# Designing a minibinder against a bacterial four helix bundle protein

The target was a four helix bundle protein from Bacteria.

Target sequence: MQNHNSNFKIDFYKRLIKFSISVIYFCNDIRKDRNLWSVADQLIRSATSIGANIIEAKAASSKLDFLKYFQIALKSANETKYWLIIVKETCPNLLQKADQILKEAEEITKIISSAILTMKGKKKL

Starting binder: DDEEAFDFTSEQLLALAEVLKEEVGDDDELDEYVEKFRKSGKGNWKKMQEAIEKFIEFLKEFIKKQPLEKDVKDFLLDFLDKL

Here is the predicted structure of the unmutated complex.
């Protein structure tokens, strides 16, 4: 018997993994400009941290701790958007690709924000 | 709860396997192992733990053999190490 919750969670986890991979591939293009090597390093760290904090939520000792990991993932998503904006504003030849990845980061941010709000609403009840 | 942790880890492994299929294309050995994993361990925590450990080991070796970029391999192997 198929677990419907499991399928929805698998799709979200898959999306986070794919996002990290797309950032890794994009950073190869960014590194063609030596002035942006540190920006590429920061972008990879922040992007991969989104999924890493979701993984770490399994170690949560309480529902409040579980929420905290999602809040850290949200912070990482916002940092990822910041670094993508830096690339977009400093590399005209990468503008279209940076914007595509930025739009996906925005969607991931919305999903994480919605999950956080849902968790907070359940606590008020 | 141990059962919730096994469910969480299983979902992460299945998600990673789906990404691998998209990144490297169809692979009969990967597909066979995914199906074997889906059928394993239900109702028996020892068998489920063993199945998870074997699946992680298989995925690590599978990733190492693929013509994936080094930084992608490093990310995926690190992902598995966190599980």
């Amino acid at each position: 018997m198929q677990n419907h919750n499991s399928n929805f969670k698998i799709d979200f986890y898959k999306r986070l993994i794919k996002f990290s991979i797309s950032v890794i591939y994009f950073c190869n293009d960014i590194r063609k400009d030596r002035n942006l090597w540190s920006v590429a390093d920061q972008l990879i760290r922040s992007a991969t941290s989104i999924g890493a904090n979701i993984i770490e939520a399994k170690a949560a000792s309480s529902k409040l701790d579980f929420l905290k990991y999602f809040q850290i993932a949200l912070k990482s998503a916002n940092e990822t958007k910041y670094w993508l904006i830096i690339v977009k504003e400093t590399c005209p030849n990468l503008l279209q690709k940076a914007d595509q990845i930025l739009k996906e980061a925005e969607e991931i941010t919305k999903i994480i924000s919605s999950a956080i709000l849902t968790m907070k609403g359940k606590k008020k009840l | 709860d141990d059962e919730e942790a096994f469910d969480f880890t299983s979902e992460q492994l299945l998600a990673l396997a789906e990404v691998l299929k998209e990144e490297v294309g169809d692979d009969d050995e990967l597909d066979e192992y995914v199906e074997k994993f889906r059928k394993s361990g239900k109702g028996n925590w020892k068998k489920m733990q063993e199945a998870i450990e074997k699946f992680i080991e298989f995925l690590k070796e599978f990733i190492k053999k693929q013509p994936l970029e080094k930084d992608v391999k490093d990310f995926l192997l690190d992902f598995l190490d966190k599980l």

Nothing was measured at the bench: the structures and all effects on binding were computed.

## Helix 1 and the aromatic residues of helix 4

Round 1 made Q12M + E18Q + F79M in the binder. Q12 had rested on target Y13, E18 had paired with target K14 while sitting near the like-charged target D11, and F79 had covered target I17 and I55. Computed binding was unchanged. M12 added target I55, M79 kept the ring's partners, and binder T9 gained a hydrogen bond to target K58. Q18 shed both salt bridge and repulsion, which may have cancelled. The starting design remained the baseline.

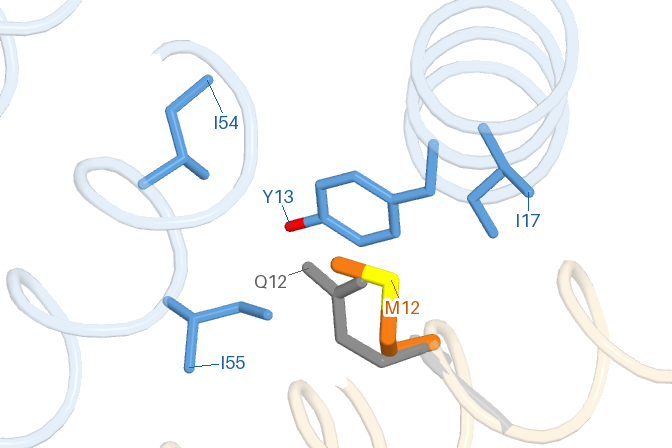
Q12M beside target Y13, I17, I54 and I55, with the old side chain gray, the new one orange and target residues blue. The close-ups each come from a single predicted structure, whose polar contacts are dashed; the text counts only contacts that most of the models share.

Round 2 tried Q12M + V19A, changing the glutamine on target Y13 and a valine that lay against target K14, I17 and K18. Predicted affinity increased, and the pair entered the baseline. M12 again reached target I55, while A19 touched only target I17. A smaller residue may have let the helix settle closer, although V19A was never tested alone.

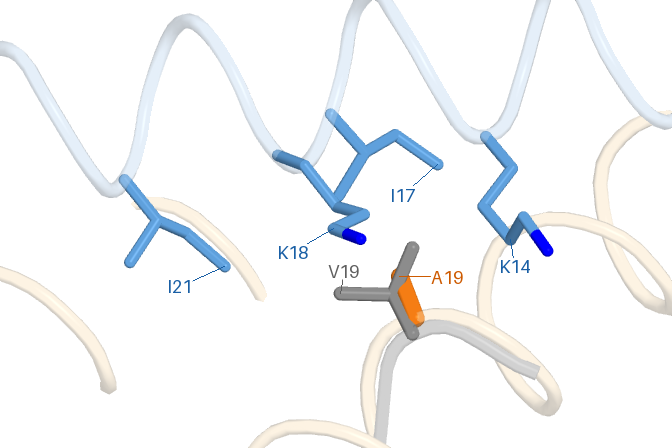
V19A with target K14, I17, K18 and I21.

Round 3 introduced A19S + V72Y + F75W. A19 had touched target I17, V72 target I21 and Y25, and F75 a patch formed by target I17, S20, I21, I24 and T48. Computed binding fell sharply. The binder moved, with Y72 turning toward target C27, R31 and I44, W75 leaving target I17 and I21, and S19 meeting target I21. The bulkier rings probably did not fit the original arrangement.

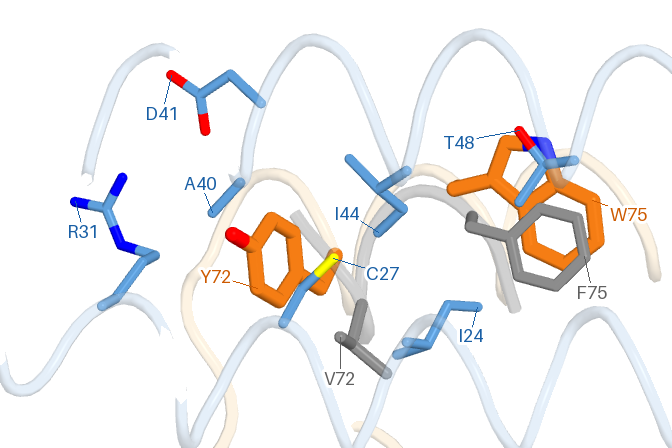
V72Y + F75W near target I24, C27, R31, I44 and T48, with the old binder overlaid on the new pose.

Round 4 tested F8L + T9V + E23R. F8 had spanned target Y13, I54, I55 and K58, T9 had hydrogen-bonded to target K58, and E23 had leaned on target I21. The set was predicted to be strongly deleterious. L8 kept only target Y13 and K58, V9 had no hydroxyl to bond with, and R23 lay along target I21 and Y25. Binder L14 and A15 lost target I10, suggesting that helix 1 had loosened.

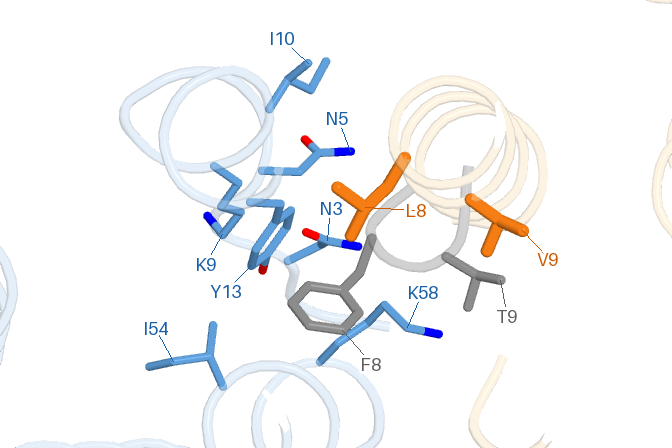
F8L + T9V near target I10, Y13, I54 and K58.

Round 5 combined F8M + L14I + D71A. Besides F8 in its site by target Y13 and K58, this changed L14, on target I10, and D71, which only grazed target I24 and R31. Computed binding went up, and all three mutations joined the baseline. M8 gave up target Y13, I54 and I55 but reached F66, I14 stayed on target I10, and A71 remained peripheral. Methionine's flexibility may have helped, as may alanine's preference for helices, but the contributions could not be separated.

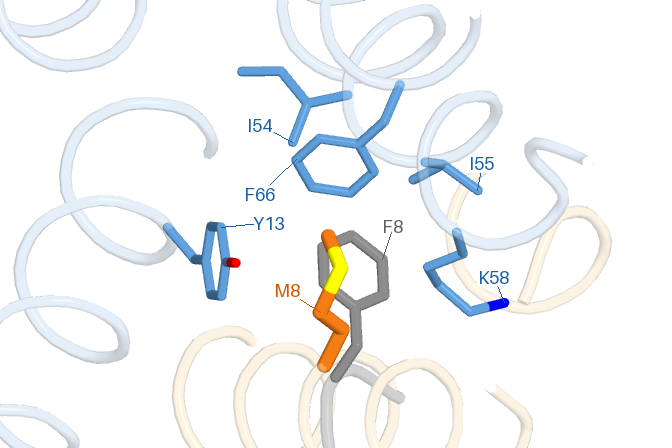
F8M among target Y13, I54, I55, K58 and F66.

## The rim, the C terminus and the ring at position 75

Round 6 made E22D + K82R. E22 had formed salt bridges with target K14 and K18, and K82 had lain across target A52 and I55. The pair was predicted to be neutral and was not kept. Both replacements preserved their charges and partners, which probably explains the tolerance.

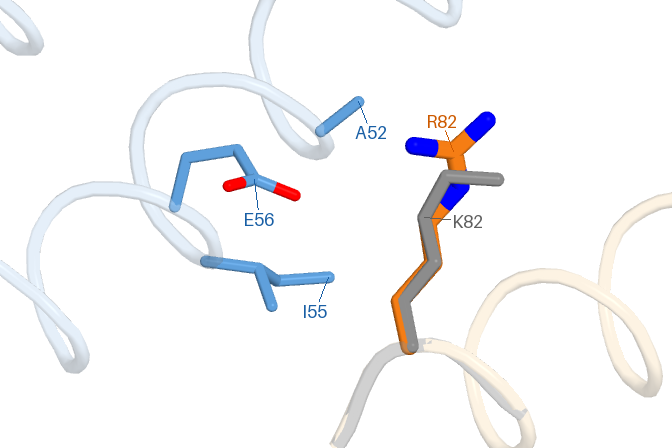
K82R beside target A52, I55 and E56.

Round 7 applied I14L + L83D. I14 had touched target I10, while the terminal L83 had covered target I55 and K58 and bonded to that lysine through its backbone. Predicted affinity decreased steeply. L14 still met target I10, but D83 hardly reached target K58, and the bond from binder T9 disappeared too. Putting a charge in place of a hydrophobic contact was a plausible cause, though the reversion at 14 may have contributed.

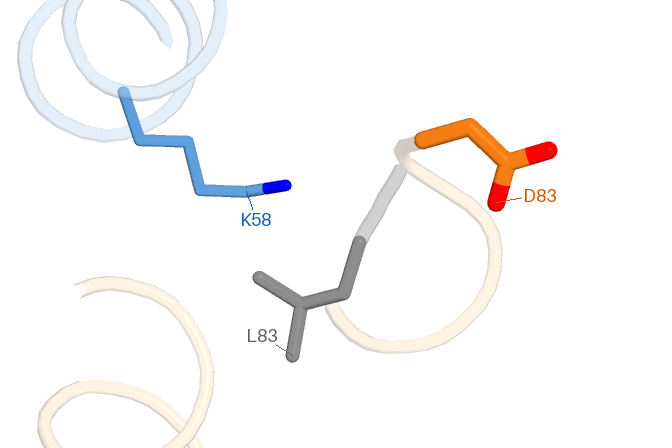
L83D and target K58, with the old binder overlaid on the new pose.

Round 8 paired W45V + F75Y. W45, in helix 3, had made no lasting contact with the target, whereas F75 had filled the patch around target I21. Computed binding held level, so the baseline stood. V45 stayed off the interface, and Y75 kept the ring's contacts while hydrogen-bonding to target S20. That bond may only have repaid the cost of taking the hydroxyl out of water.

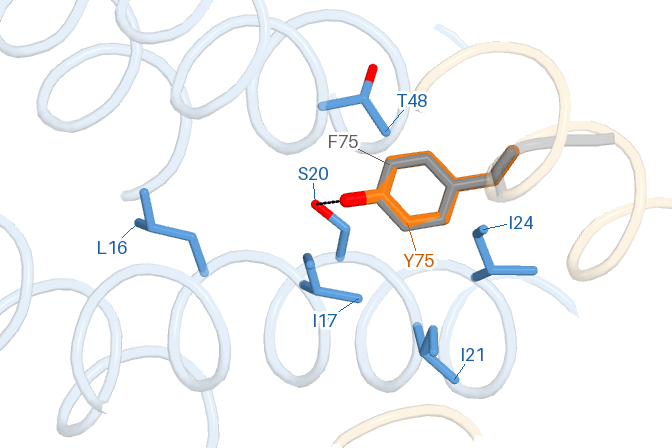
F75Y against target I17, S20, I21, I24 and T48.

Round 9 tried E50K + K82R, at a helix 3 position away from the interface and the lysine on target A52 and I55. Predicted binding was unchanged. K50 found no partner, and R82 lay where lysine had, presumably offering a similar aliphatic stem.

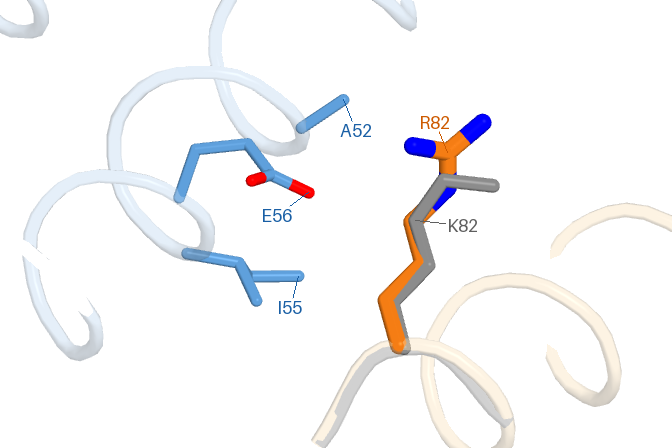
K82R with target A52, I55 and E56.

Round 10 made E18Q + K82R, changing the glutamate near target D11 and the same lysine over target A52 and I55. This too was computed to be neutral. R82 kept those contacts and Q18 only brushed target I10 and K14, so the nearby like charge had apparently cost little.

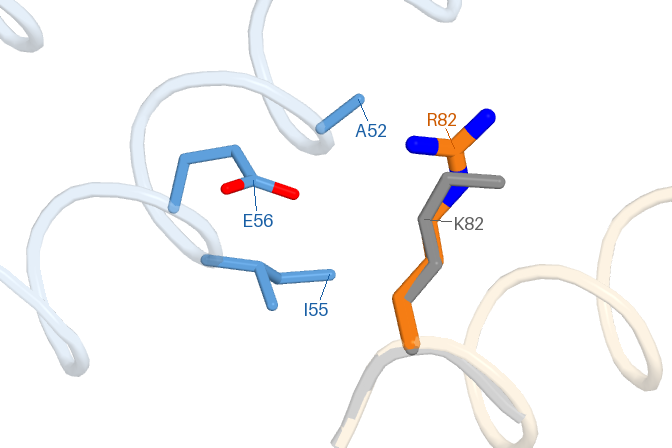
K82R next to target A52, I55 and E56.

## Around target Y13 and along the edge of helix 1

Round 11 introduced M12W + I14L + A71W. M12 had nestled among target Y13, I54, I55 and K58, I14 had touched target I10, and A71 had skimmed target I24. The combination was computed to be highly unfavorable. No reliable placement of the binder emerged, so contacts could not explain the result. Crowding by either tryptophan was possible, and I14L had also been present in round 7.

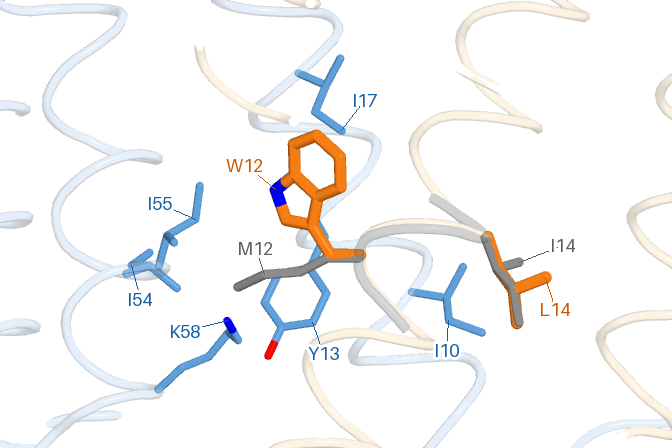
M12W + I14L near target I10, Y13, I54, I55 and K58, with the variant overlaid on the baseline pose.

Round 12 tested E22D + D27N + F75Y, involving the partner of target K14 and K18, a loop residue off the interface, and the ring over target I21. Predicted affinity stayed about the same. D22 kept the salt bridges, N27 remained clear of the target, and Y75 again bonded to target S20. The substitutions were probably too conservative to matter.

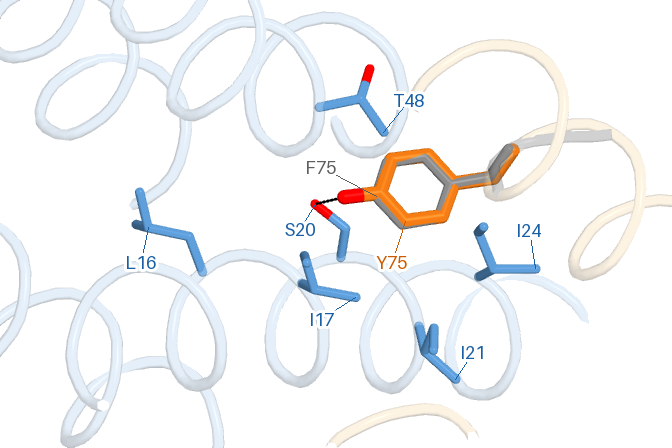
F75Y beside target I17, S20, I21, I24 and T48.

Round 13 made E11F + E18D + A71E. E11 had hydrogen-bonded to target S6 and lain along target K9, I10 and Y13; E18 had been near target D11, and A71 at the fringe of target I24. The net effect was predicted to be neutral. F11 covered the same residues without the bond, D18 touched target K14, and E71 formed a salt bridge with target R31. Such pairs on an exposed rim often add little.

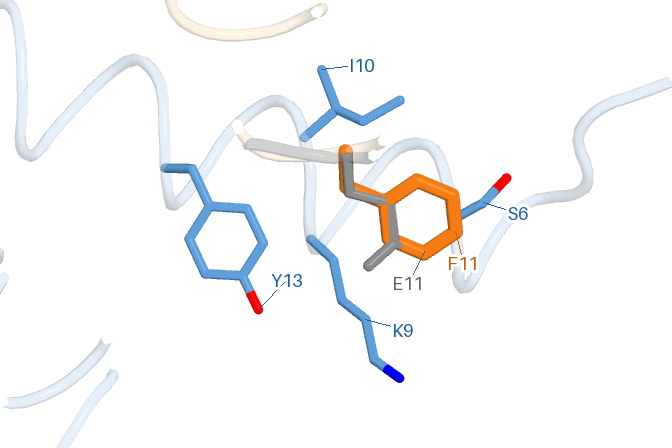
E11F against target S6, K9, I10 and Y13.

Round 14 combined A5D + M12W. A5 had just reached target K58, and M12 had occupied the site between target Y13 and I55. Computed binding did not move appreciably. D5 grazed target H4 and S6, and W12 gained target I17 but left K58. Binder M8 lost target F66 and binder F75 lost target I17, perhaps offsetting the gain. Since tryptophan could fit at 12, suspicion for round 11 moved toward I14L or A71W.

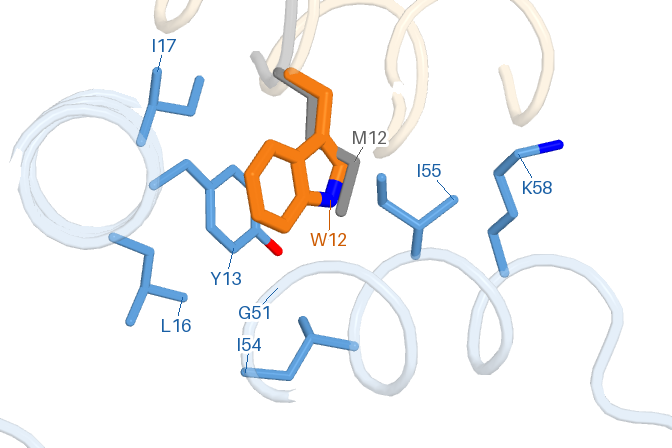
M12W among target Y13, I17, I54, I55 and K58.

Round 15 tried E11Q + E23L. E11 had bonded to target S6, while E23 had rested on target I21 and bonded to target Y25. Predicted binding was essentially unaltered. Q11 reproduced the glutamate's contacts, and L23 kept target I21 without the bond, suggesting that neither charge was essential.

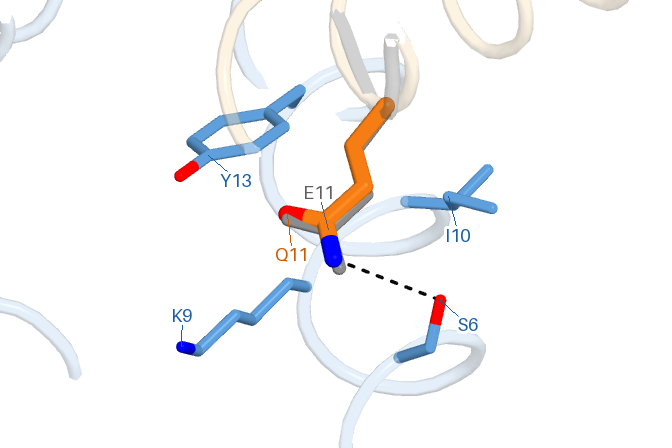
E11Q with target S6, K9, I10 and Y13.

Round 16 made E11N + A19H, replacing the glutamate that ran from target S6 to Y13 and the alanine on target I17. Predicted affinity decreased. The shorter N11 kept the bond to target S6 but lost K9. H19 extended to target K18 and I21, while binder E22 and E23 lost their respective packing against those residues. Histidine may have crowded its neighbours, though asparagine is also a poor helix former.

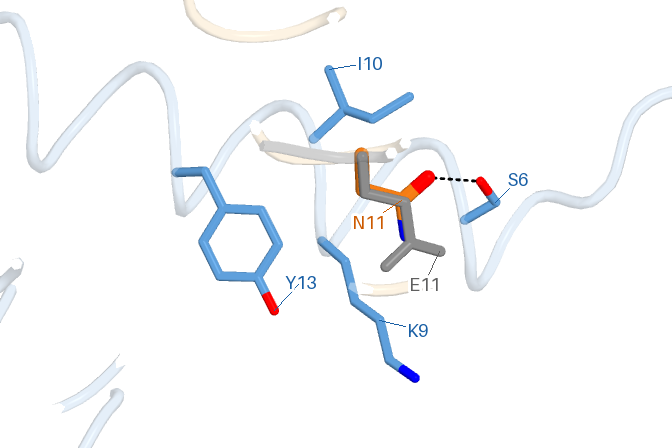
E11N beside target S6, K9, I10 and Y13.

## Helix 4 and its flanking loops

Round 17 tested T9D + F75N + K82W. T9 had bonded to target K58, F75 had filled the patch around target I21, and K82 had crossed target A52 and I55. Computed binding went down by a wide margin, and the binder settled in a different position. D9 lost contact, N75 met only target I44, and W82 added target E56. A small polar residue probably could not replace the ring on so hydrophobic a surface, although the other mutations may have shared the blame.

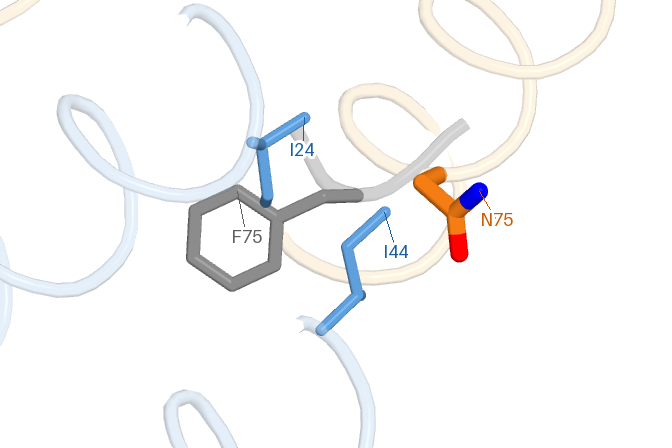
F75N near target I24 and I44, with the old binder overlaid on the new pose.

Round 18 introduced L68Y + V72I + L83I. L68 had brushed target Y25, V72 had sat on target I21 and Y25, and L83 had covered target I55 and K58. Predicted binding was reduced. Y68 remained marginal, I72 added target I24, and binder E23 lost its bond to target Y25. I83 kept the backbone bond but lost its side-chain packing, which, together with round 7, suggested that leucine's shape mattered.

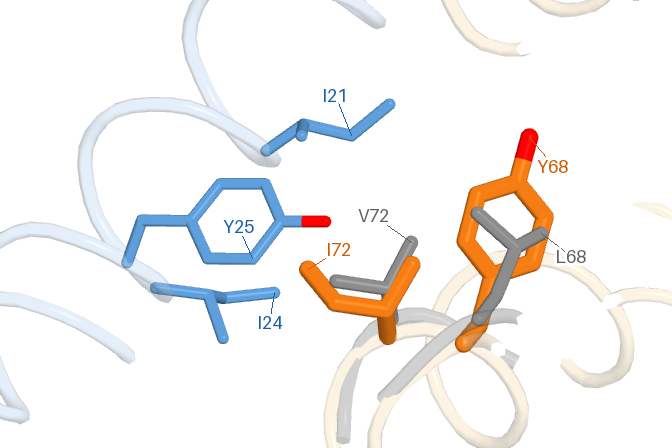
V72I + L68Y beside target I21, I24 and Y25.

Round 19 paired E11L + F75Y, changing the hydrogen-bond partner of target S6 and the ring on target I21 and I24. The pair was predicted to be neutral and was not adopted. L11 covered target S6, K9, I10 and Y13, and Y75 bonded to target S20. Coverage apparently mattered more at 11 than the hydrogen bond.

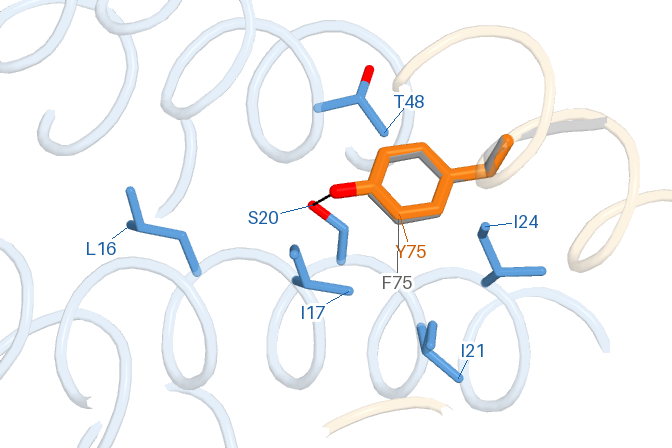
F75Y among target I17, S20, I21, I24 and T48.

## The whole interface

The best design was the baseline from round 5, carrying F8M + Q12M + L14I + V19A + D71A. Its predicted affinity exceeded that of the start, and its interface was modelled with confidence.

Final binder: DDEEAFDMTSEMLIALAEALKEEVGDDDELDEYVEKFRKSGKGNWKKMQEAIEKFIEFLKEFIKKQPLEKAVKDFLLDFLDKL

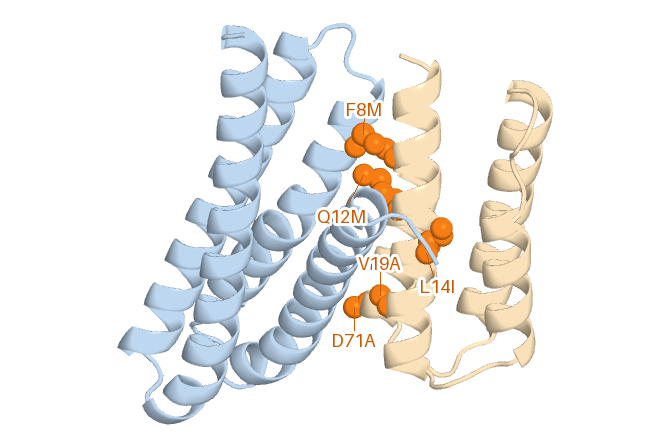
The final complex, with the target pale blue, the binder pale orange and side chains that differ from the start as orange spheres.

The predictions favored a binder whose helices 1 and 4 covered the target's hydrophobic face, from I10 and Y13 through I17, I21 and I24 and across to I55. On helix 1, that meant methionines at 8 and 12, isoleucine at 14, a small alanine at 19, and T9 bonded to target K58. On and just beyond helix 4, it meant valine at 72, phenylalanine or tyrosine at 75, a hydrophobic residue at 79 and leucine at 83.

The rim was more forgiving in the models. Position 11 accepted glutamate, glutamine, leucine or phenylalanine, 22 took either acid opposite target K14 and K18, and 82 took lysine or arginine. Extra polar bonds there brought no clear predicted gain.

The predictions argued against larger residues at 19 and 72, tryptophan at 71 or 75, a small polar residue at 75, a return to leucine at 14, and replacing T9 or L83. Every mutation was made in combination, so these preferences remain inferences about individual positions.